Student: How does a nanobody grip a mostly helical surface where greasy side chains lie among lysines and glutamates?

Tutor: It has to cover the nonpolar patches while leaving the charged groups access to water or a partner. Here that surface belongs to a phosphopantetheine-binding protein from Flavobacteriaceae. Every structure and binding outcome we discuss is computed, and none is measured.

Student: The target sequence is: SSADVIQLEYIAPTDEIEEKLVAIWEDILGLEKIGVTDNFFELGGNSLKATVLINRINRAFDTRFSIQDLYKTQDIIGVSKKLKFIVFQNQLAVETADDLDEILI

The starting nanobody is: QVQLQESGGGLVQAGDSLRLSCAASGRISSILLMGWFRQAPGKEREFVAASFWQNFYADSVKGRFTISRNNAKNTVYLQMNSLKPEDTAVYYCVAIIVADDDDDDVIRFSTYWGQGTQVTVSS

The predicted pose of the binder on its target:
């Protein structure tokens, strides 16, 4: 019903990672002008599309982002933050990754 | 090519303050993060602070060190207050920068390190 509809405020991507994720989201969902706070599953994502999304993300960023990571984040900002952390760990070989993981929530 | 130029290290007494600076120059596209690591003699390099989407600190420096960033100058600062002898180390600036996005769906990242600046805190 209209009473249950959350009015989505469009929040544009602000960095290159968010821009790439928006492009991936739009391609998989067949939508345009996806905001970085728009929930993947509320936009029409499902388990099958989530699997495709994860494969696309991991190829694009050379990461091991998981389906569990997606269910914990569900939007581009959240995915972007997790990807940035993964890149930080991979590039800097930080042994105290658990401390930084805790910071990421 | 990106170069990181550090400054501000030196010899101080316990309780003193120092401010480190690190400026990135060259062909800079999009900076993912800038931050600081340190390495004391005989120890592994350890994380100190990073300017990400917010500021992050190692537990050992929380409340004493403050990281800040001037994006217009591609410069990161580390304000170090209440310095202790155990803060003695070479402090390294680091930046992770988006390297190339000519490939359609692939993003690459390059990591750059400064030469390090010595901070020595005497008792």
């Amino acid at each position: 019903s209209s009473a249950d509809v959350i009015q989505l405020e469009y929040i544009a991507p602000t960095d290159e990672i968010e821009e790439k994720l928006v492009a991936i989201w739009e391609d998989i969902l067949g939508l345009e002008k996806i905001g970085v706070t728009d929930n993947f599953f509320e936009l029409g994502g499902n388990s099958l599309k989530a699997t495709v999304l994860i494969n696309r993300i991991n190829r694009a960023f050379d990461t091991r982002f998981s389906i569990q990571d997606l269910y914990k984040t569900q939007d581009i900002i959240g995915v972007s933050k997790k990807l940035k952390f993964i890149v930080f760990q991979n590039q800097l070989a930080v042994e105290t990754a658990d401390d930084l993981d805790e910071i990421l929530i | 090519q990106v170069q990181l130029q550090e400054s501000g290290g030196g010899l101080v007494q316990a309780g003193d303050s120092l401010r480190l600076s690190c400026a990135a120059s060259g062909r800079i596209s999009s900076i993912l993060l800038m931050g600081w690591f340190r390495q004391a003699p005989g120890k592994e390099r350890e994380f100190v602070a990073a300017s990400f989407w917010q500021n992050f600190y190692a537990d050992s420096v929380k409340g004493r060190f403050t990281i800040s960033r001037n994006n217009a100058k591609n410069t990161v600062y580390l304000q170090m207050n209440s310095l202790k002898p155990e803060d003695t180390a070479v402090y390294y600036c680091v930046a992770i920068i988006v390297a190339d996005d000519d490939d359609d769906d692939v993003i690459r990242f390059s990591t750059y390190w400064g030469q390090g600046t010595q901070v020595t805190v005497s008792s």

Where do they meet?

Tutor: Numbering runs sequentially along each chain, with no antibody scheme. The binder's framework and all three CDR loops meet the target stretch from K81 to I103, while CDR3 also reaches target E16, I17, K20, A60 and F61. Each mutant carries swaps in the template, our best binder so far, and replaces it only if predicted to bind better.

Student: Is binding preserved in F52→H + D104→W?

Tutor: No, it's predicted to be reduced. In CDR2, F52 rests against target K84 and F88, whereas the more polar histidine hardly reaches them. Position 104 keeps its backbone hydrogen bond to target K20, so I suspect the histidine, though the swaps aren't separated.

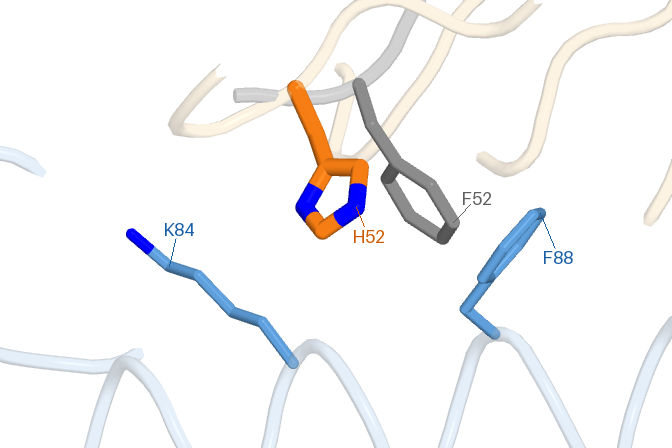
Binder F52→H beside target K84 and F88, with the old side chain gray, the new one orange and target residues blue. Dashes in these pictures mark polar contacts in a single prediction; only those that persist from model to model count as bonds in the text.

Student: Tighter or looser after I96→L + V106→N + I107→Y?

Tutor: Looser, by prediction. In CDR3, Y107 adds a hydrogen bond to target E16 and contact with I17, while N106 stays peripheral. But L96 loses target F88, and binder V98 leaves E16. The new contacts apparently don't repay the losses.

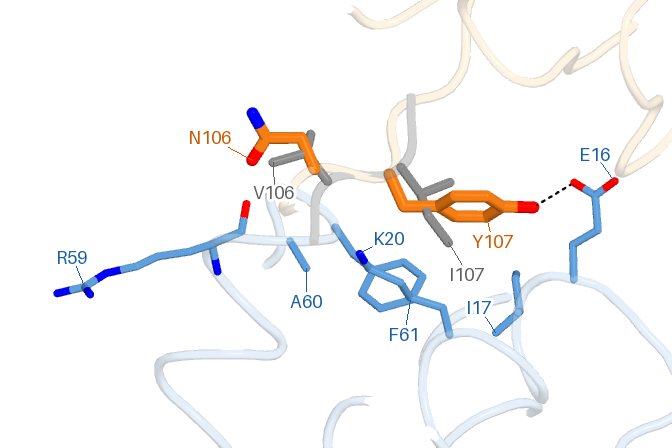
Binder I107→Y and V106→N near target E16, K20, A60 and F61.

Student: Your verdict on I107→L + F109→V: tighter, looser or the same?

Tutor: Looser, in the model. Position 107 loses its backbone hydrogen bond with target A60. The small valine at 109 touches target Q91 but gives up the ring's contacts with I17 and V87, plausibly leaving that greasy patch underfilled.

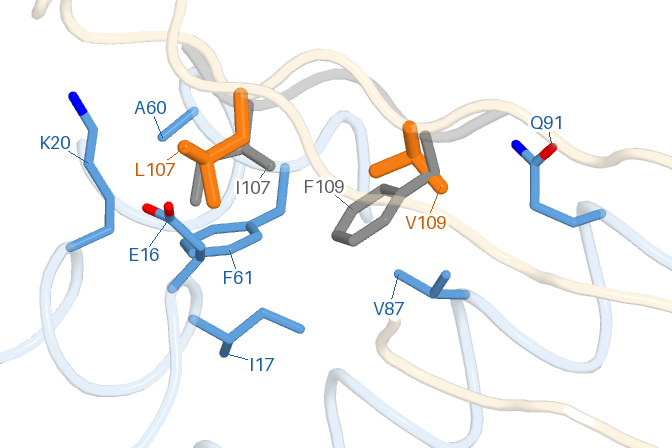
Binder I107→L and F109→V with target I17, A60, V87 and Q91.

Student: Does I96→Y give better affinity than the template has?

Tutor: No, far poorer predicted affinity, with no reliable binding arrangement emerging. Binder I96 nestles against target F88, Q91 and L92. A bulky ring with a hydroxyl probably can't fit there.

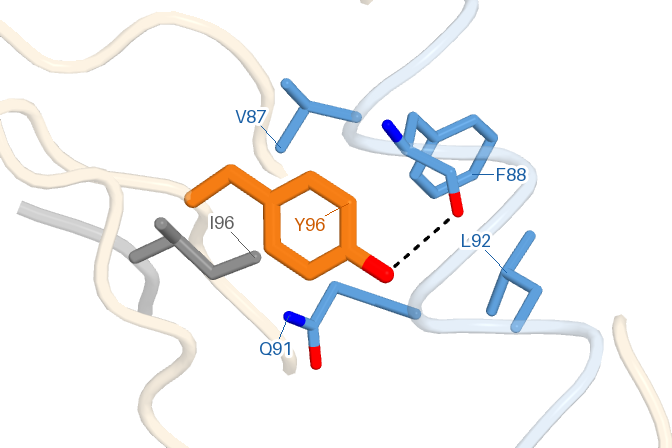
Binder I96→Y among target F88, Q91 and L92.

Student: True or false: L32→Y and the template bind about equally?

Tutor: False; the mutant is predicted to bind worse. This CDR1 position keeps target K84 and adds I17, but binder F52 loses target F88. The larger ring may nudge its neighbours out of place.

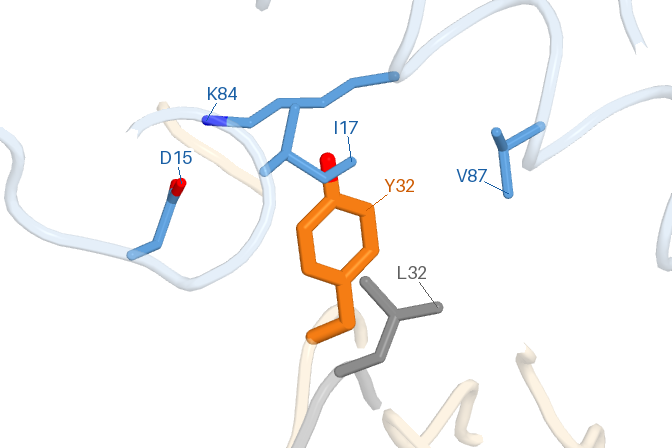
Binder L32→Y near target I17 and K84.

Student: Does binding survive S30→Y + D104→E?

Tutor: Yes, it's essentially preserved in the prediction. Where S30 grazes target E16, tyrosine lies against it and hydrogen-bonds to D15. Binder E104 keeps the backbone bond to target K20. Binder F37 and F56 lose contacts, perhaps cancelling the gain, and the template stays.

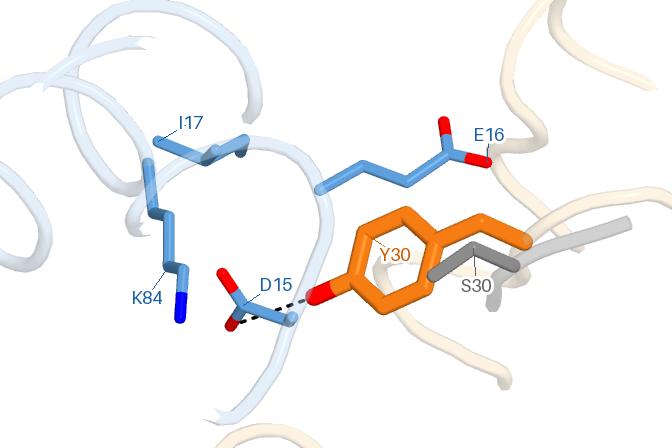
Binder S30→Y beside target D15 and E16.

Student: Which way does L32→K + F109→W + T111→M go?

Tutor: Toward much looser predicted binding, and the model can't place the binder with confidence. The swaps put a positive charge by target K84, enlarge the ring against I17 and V87, and remove the hydroxyl that bonds to Q91. Any of these could hurt.

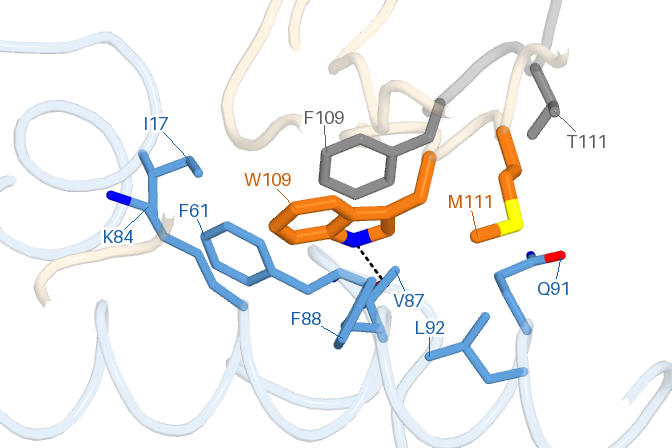
Binder F109→W and T111→M near target I17, V87, Q91 and L92.

Student: What's the verdict on F56→D?

Tutor: Looser, as computed. CDR2's F56 leans on target I103; aspartate touches L100 instead, and framework F37 loses target F88 and V94. A carboxylate is probably a poor partner for these nonpolar surroundings.

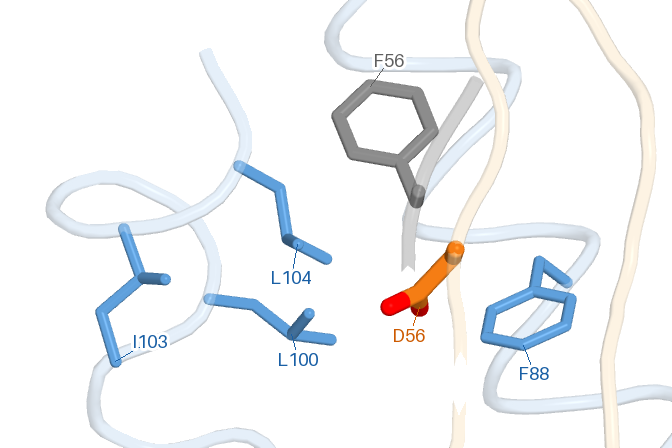
Binder F56→D near target F88, L100 and I103.

Student: Is affinity better with F52→D + F56→Y + V94→I?

Tutor: No, it's predicted to be far poorer, without a trustworthy structure. Binder V94 normally touches target L92, and F56 touches target I103; both grow here. I suspect the charge at 52, next to target F88, but can't isolate it.

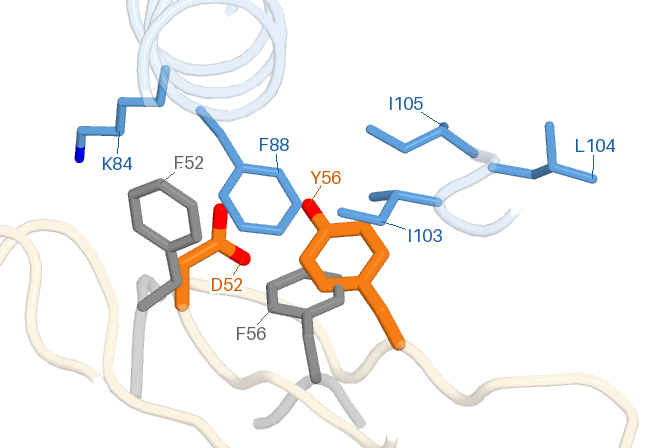
Binder F52→D and F56→Y near target K84, F88 and I103.

Student: Suppose I claim V106→L + S110→T binds about as well as the template.

Tutor: False; it's predicted to bind better and becomes the template. Position 106 still only skims the target around R59 and A60, and 110 makes no lasting contact. However, binder D105 gains a salt bridge to target K20, and binder E44 no longer sits near the like-charged target E95. The swaps may act indirectly, through CDR3's shape.

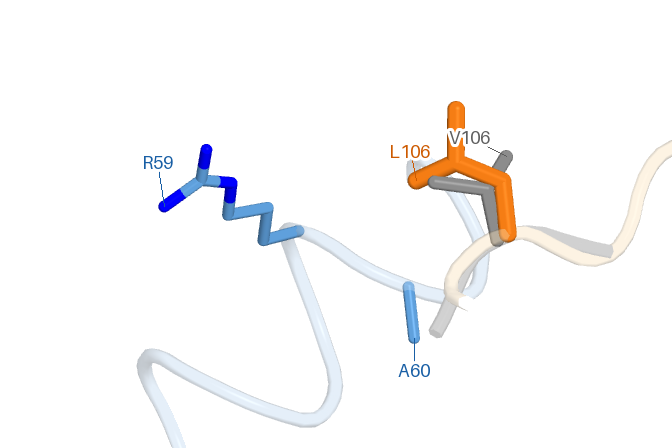
Binder V106→L beside target R59 and A60.

Student: Is binding preserved with W53→Q + F109→V?

Tutor: No, the prediction has it reduced. In CDR2, Q53 keeps contact with target K81 and hydrogen-bonds to its backbone. But V109 again loses target I17, and binder D104 and R108 lose hydrogen bonds to target K20 and A60. The ring at 109 may help seat the whole loop.

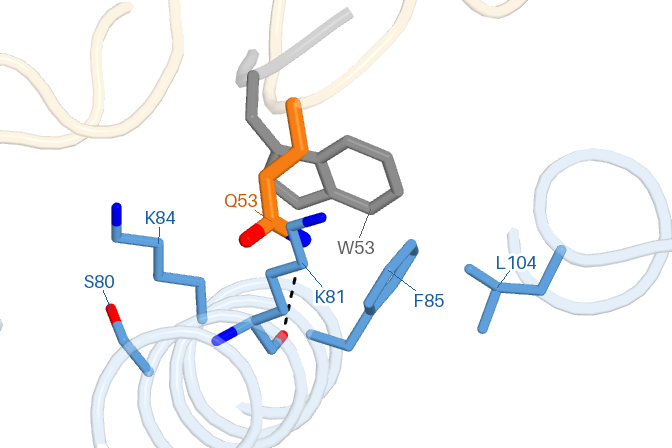
Binder W53→Q near target K81 and K84.

Student: Tighter or looser with L32→F + I96→L + F109→L?

Tutor: Far looser, the model says. Binder F32 reaches target I17, but L109 leaves it, and L96 loses target L92. The salt bridge to target K20 goes too. All these side chains remain hydrophobic, so shape seems to matter as well.

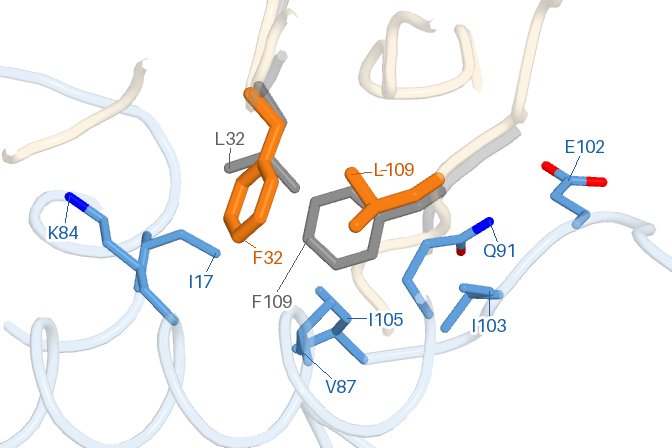
Binder L32→F and F109→L around target I17, K84 and V87.

Student: How do you judge F52→L?

Tutor: Tighter, by prediction, so it joins the template. Leucine keeps target K84 and F88, while binder L33, F47 and A50 gain target L92, V94 and F88 respectively. Unlike histidine or aspartate it is nonpolar, and being smaller than phenylalanine it may let the surfaces settle closer.

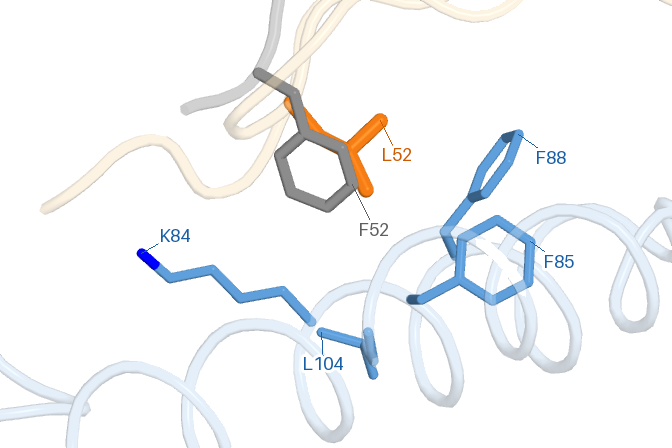
Binder F52→L against target K84 and F88.

Student: Does Q54→V + I96→T + I107→L beat the template's affinity?

Tutor: No, modelled affinity is poorer. Binder V54 stays marginal to target I103, and L107 keeps its backbone bond with target A60. The smaller, polar T96 loses target L92, and binder D104 and R108 lose hydrogen bonds. A new salt bridge from binder D100 to target K20 apparently can't compensate.

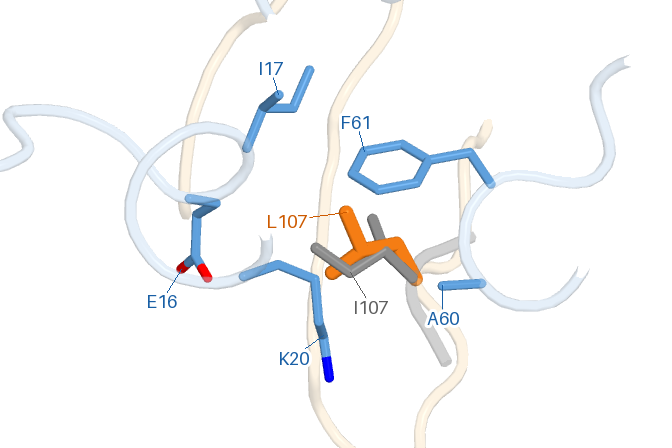
Binder I107→L near target I17, K20, A60 and F61.

Student: True or false: Q54→P binds about like the template?

Tutor: False; predicted binding is worse. Proline makes firmer contact with target I103, but binder L52 and W53 both lose target K84. Its constrained backbone may distort CDR2.

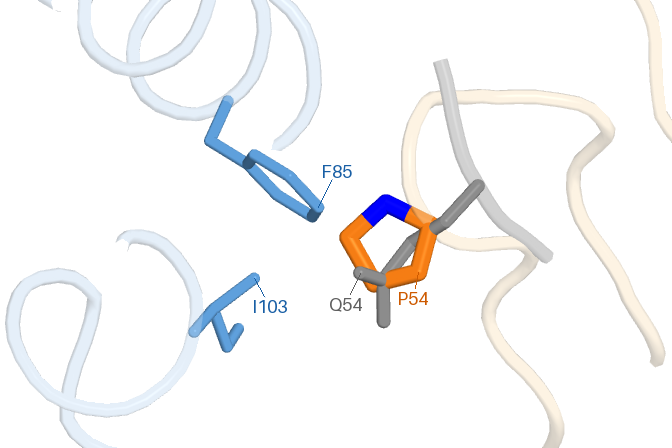
Binder Q54→P beside target F85 and I103.

Student: Does I97→V preserve binding?

Tutor: Yes, essentially, in the model. Neither side chain at this CDR3 position touches the target consistently, so trimming it plausibly matters little. The template keeps isoleucine.

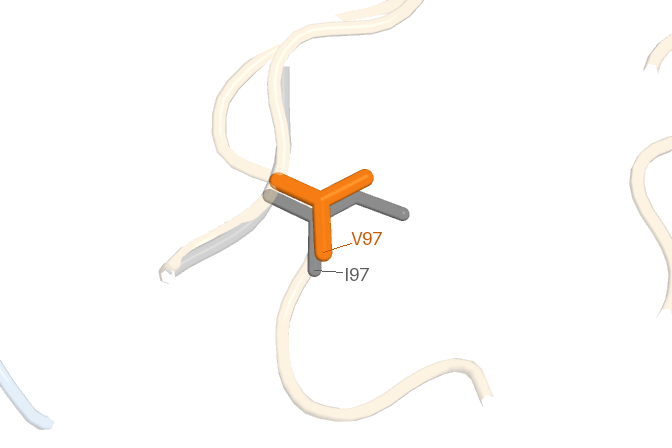
Binder I97→V, with no target residue close enough to draw.

Student: Tighter or looser after W53→F + I97→V + V98→I?

Tutor: Tighter, as predicted, and all three swaps enter the template. Binder F53 gives up tryptophan's hydrogen bond to the target K81 backbone but adds F85 to its contacts with K81, K84 and I103. Binder I98 settles onto target E16 and I17, where valine only brushes E16. Since I97→V alone is neutral, improved packing at 53, 98 or both is the likely source.

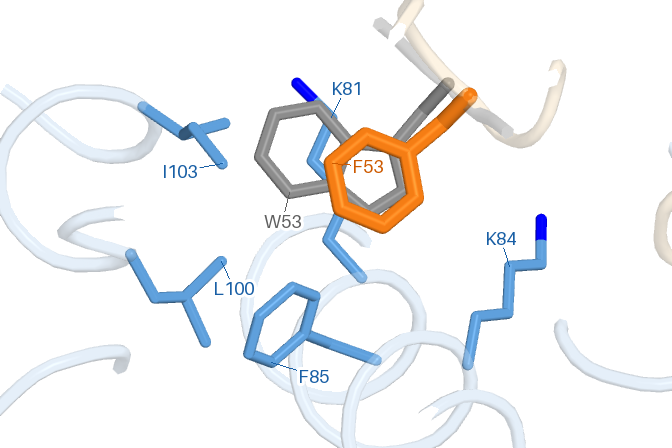
Binder W53→F among target K81, K84, F85 and I103.

Student: And your verdict on L52→F + Q54→E + L106→T?

Tutor: Looser, in the prediction. Binder F52 touches target F85 in place of F88, E54 stays marginal, and although T106 meets target A60, the salt bridge from binder D105 to target K20 disappears. That fits the earlier preference for leucine at 52, though the other swaps may contribute.

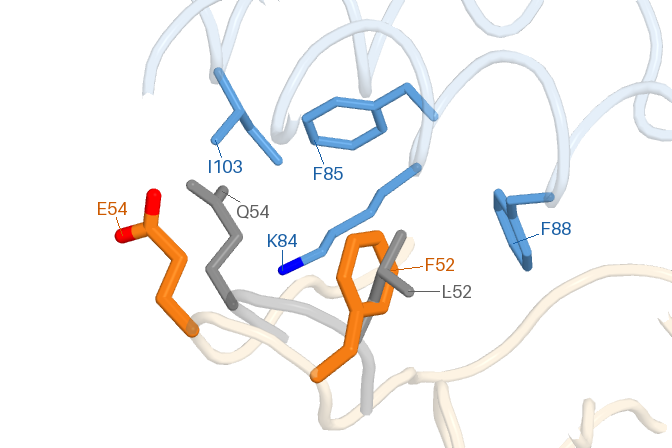
Binder L52→F and Q54→E near target K84, F85, F88 and I103.

Student: Which design comes out best overall?

Tutor: The one carrying F52→L + W53→F + I97→V + V98→I + V106→L + S110→T. Its modelled interface is confident, and it's predicted to bind far better than the starting nanobody.

Its sequence is: QVQLQESGGGLVQAGDSLRLSCAASGRISSILLMGWFRQAPGKEREFVAASLFQNFYADSVKGRFTISRNNAKNTVYLQMNSLKPEDTAVYYCVAIVIADDDDDDLIRFTTYWGQGTQVTVSS

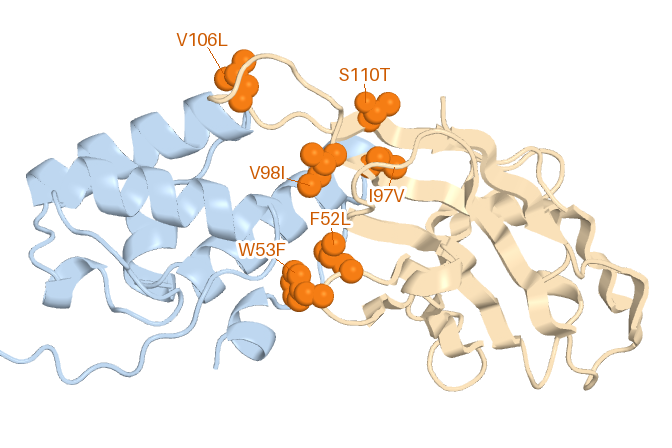
The final complex, with the target pale blue, the binder pale orange and side chains that differ from the start as orange spheres.

Student: So what does this target want from a binder?

Tutor: The predictions favor a closely fitted, nonpolar cover over target K84, F85, F88, L92 and I103. That means leucine at binder 32 and 52, phenylalanine at 53 and 56, and isoleucine at 96, supported by binder L33, F37, F47 and W113. Around target I17 and F61, they favor binder I98, I107 and the ring of F109.

Polar contacts complete the interface: binder D104 and D105 hold target K20, binder I107 and R108 hydrogen-bond to the target A60 backbone, and binder T111 bonds to target Q91.

The predictions argue against tyrosine at binder 32 or 96, proline at 54 and aspartate at 56. Less certainly, because those swaps come in combinations, they disfavor polar residues at 52 and smaller ones at 109. An added contact seems to help only when the surrounding fit survives.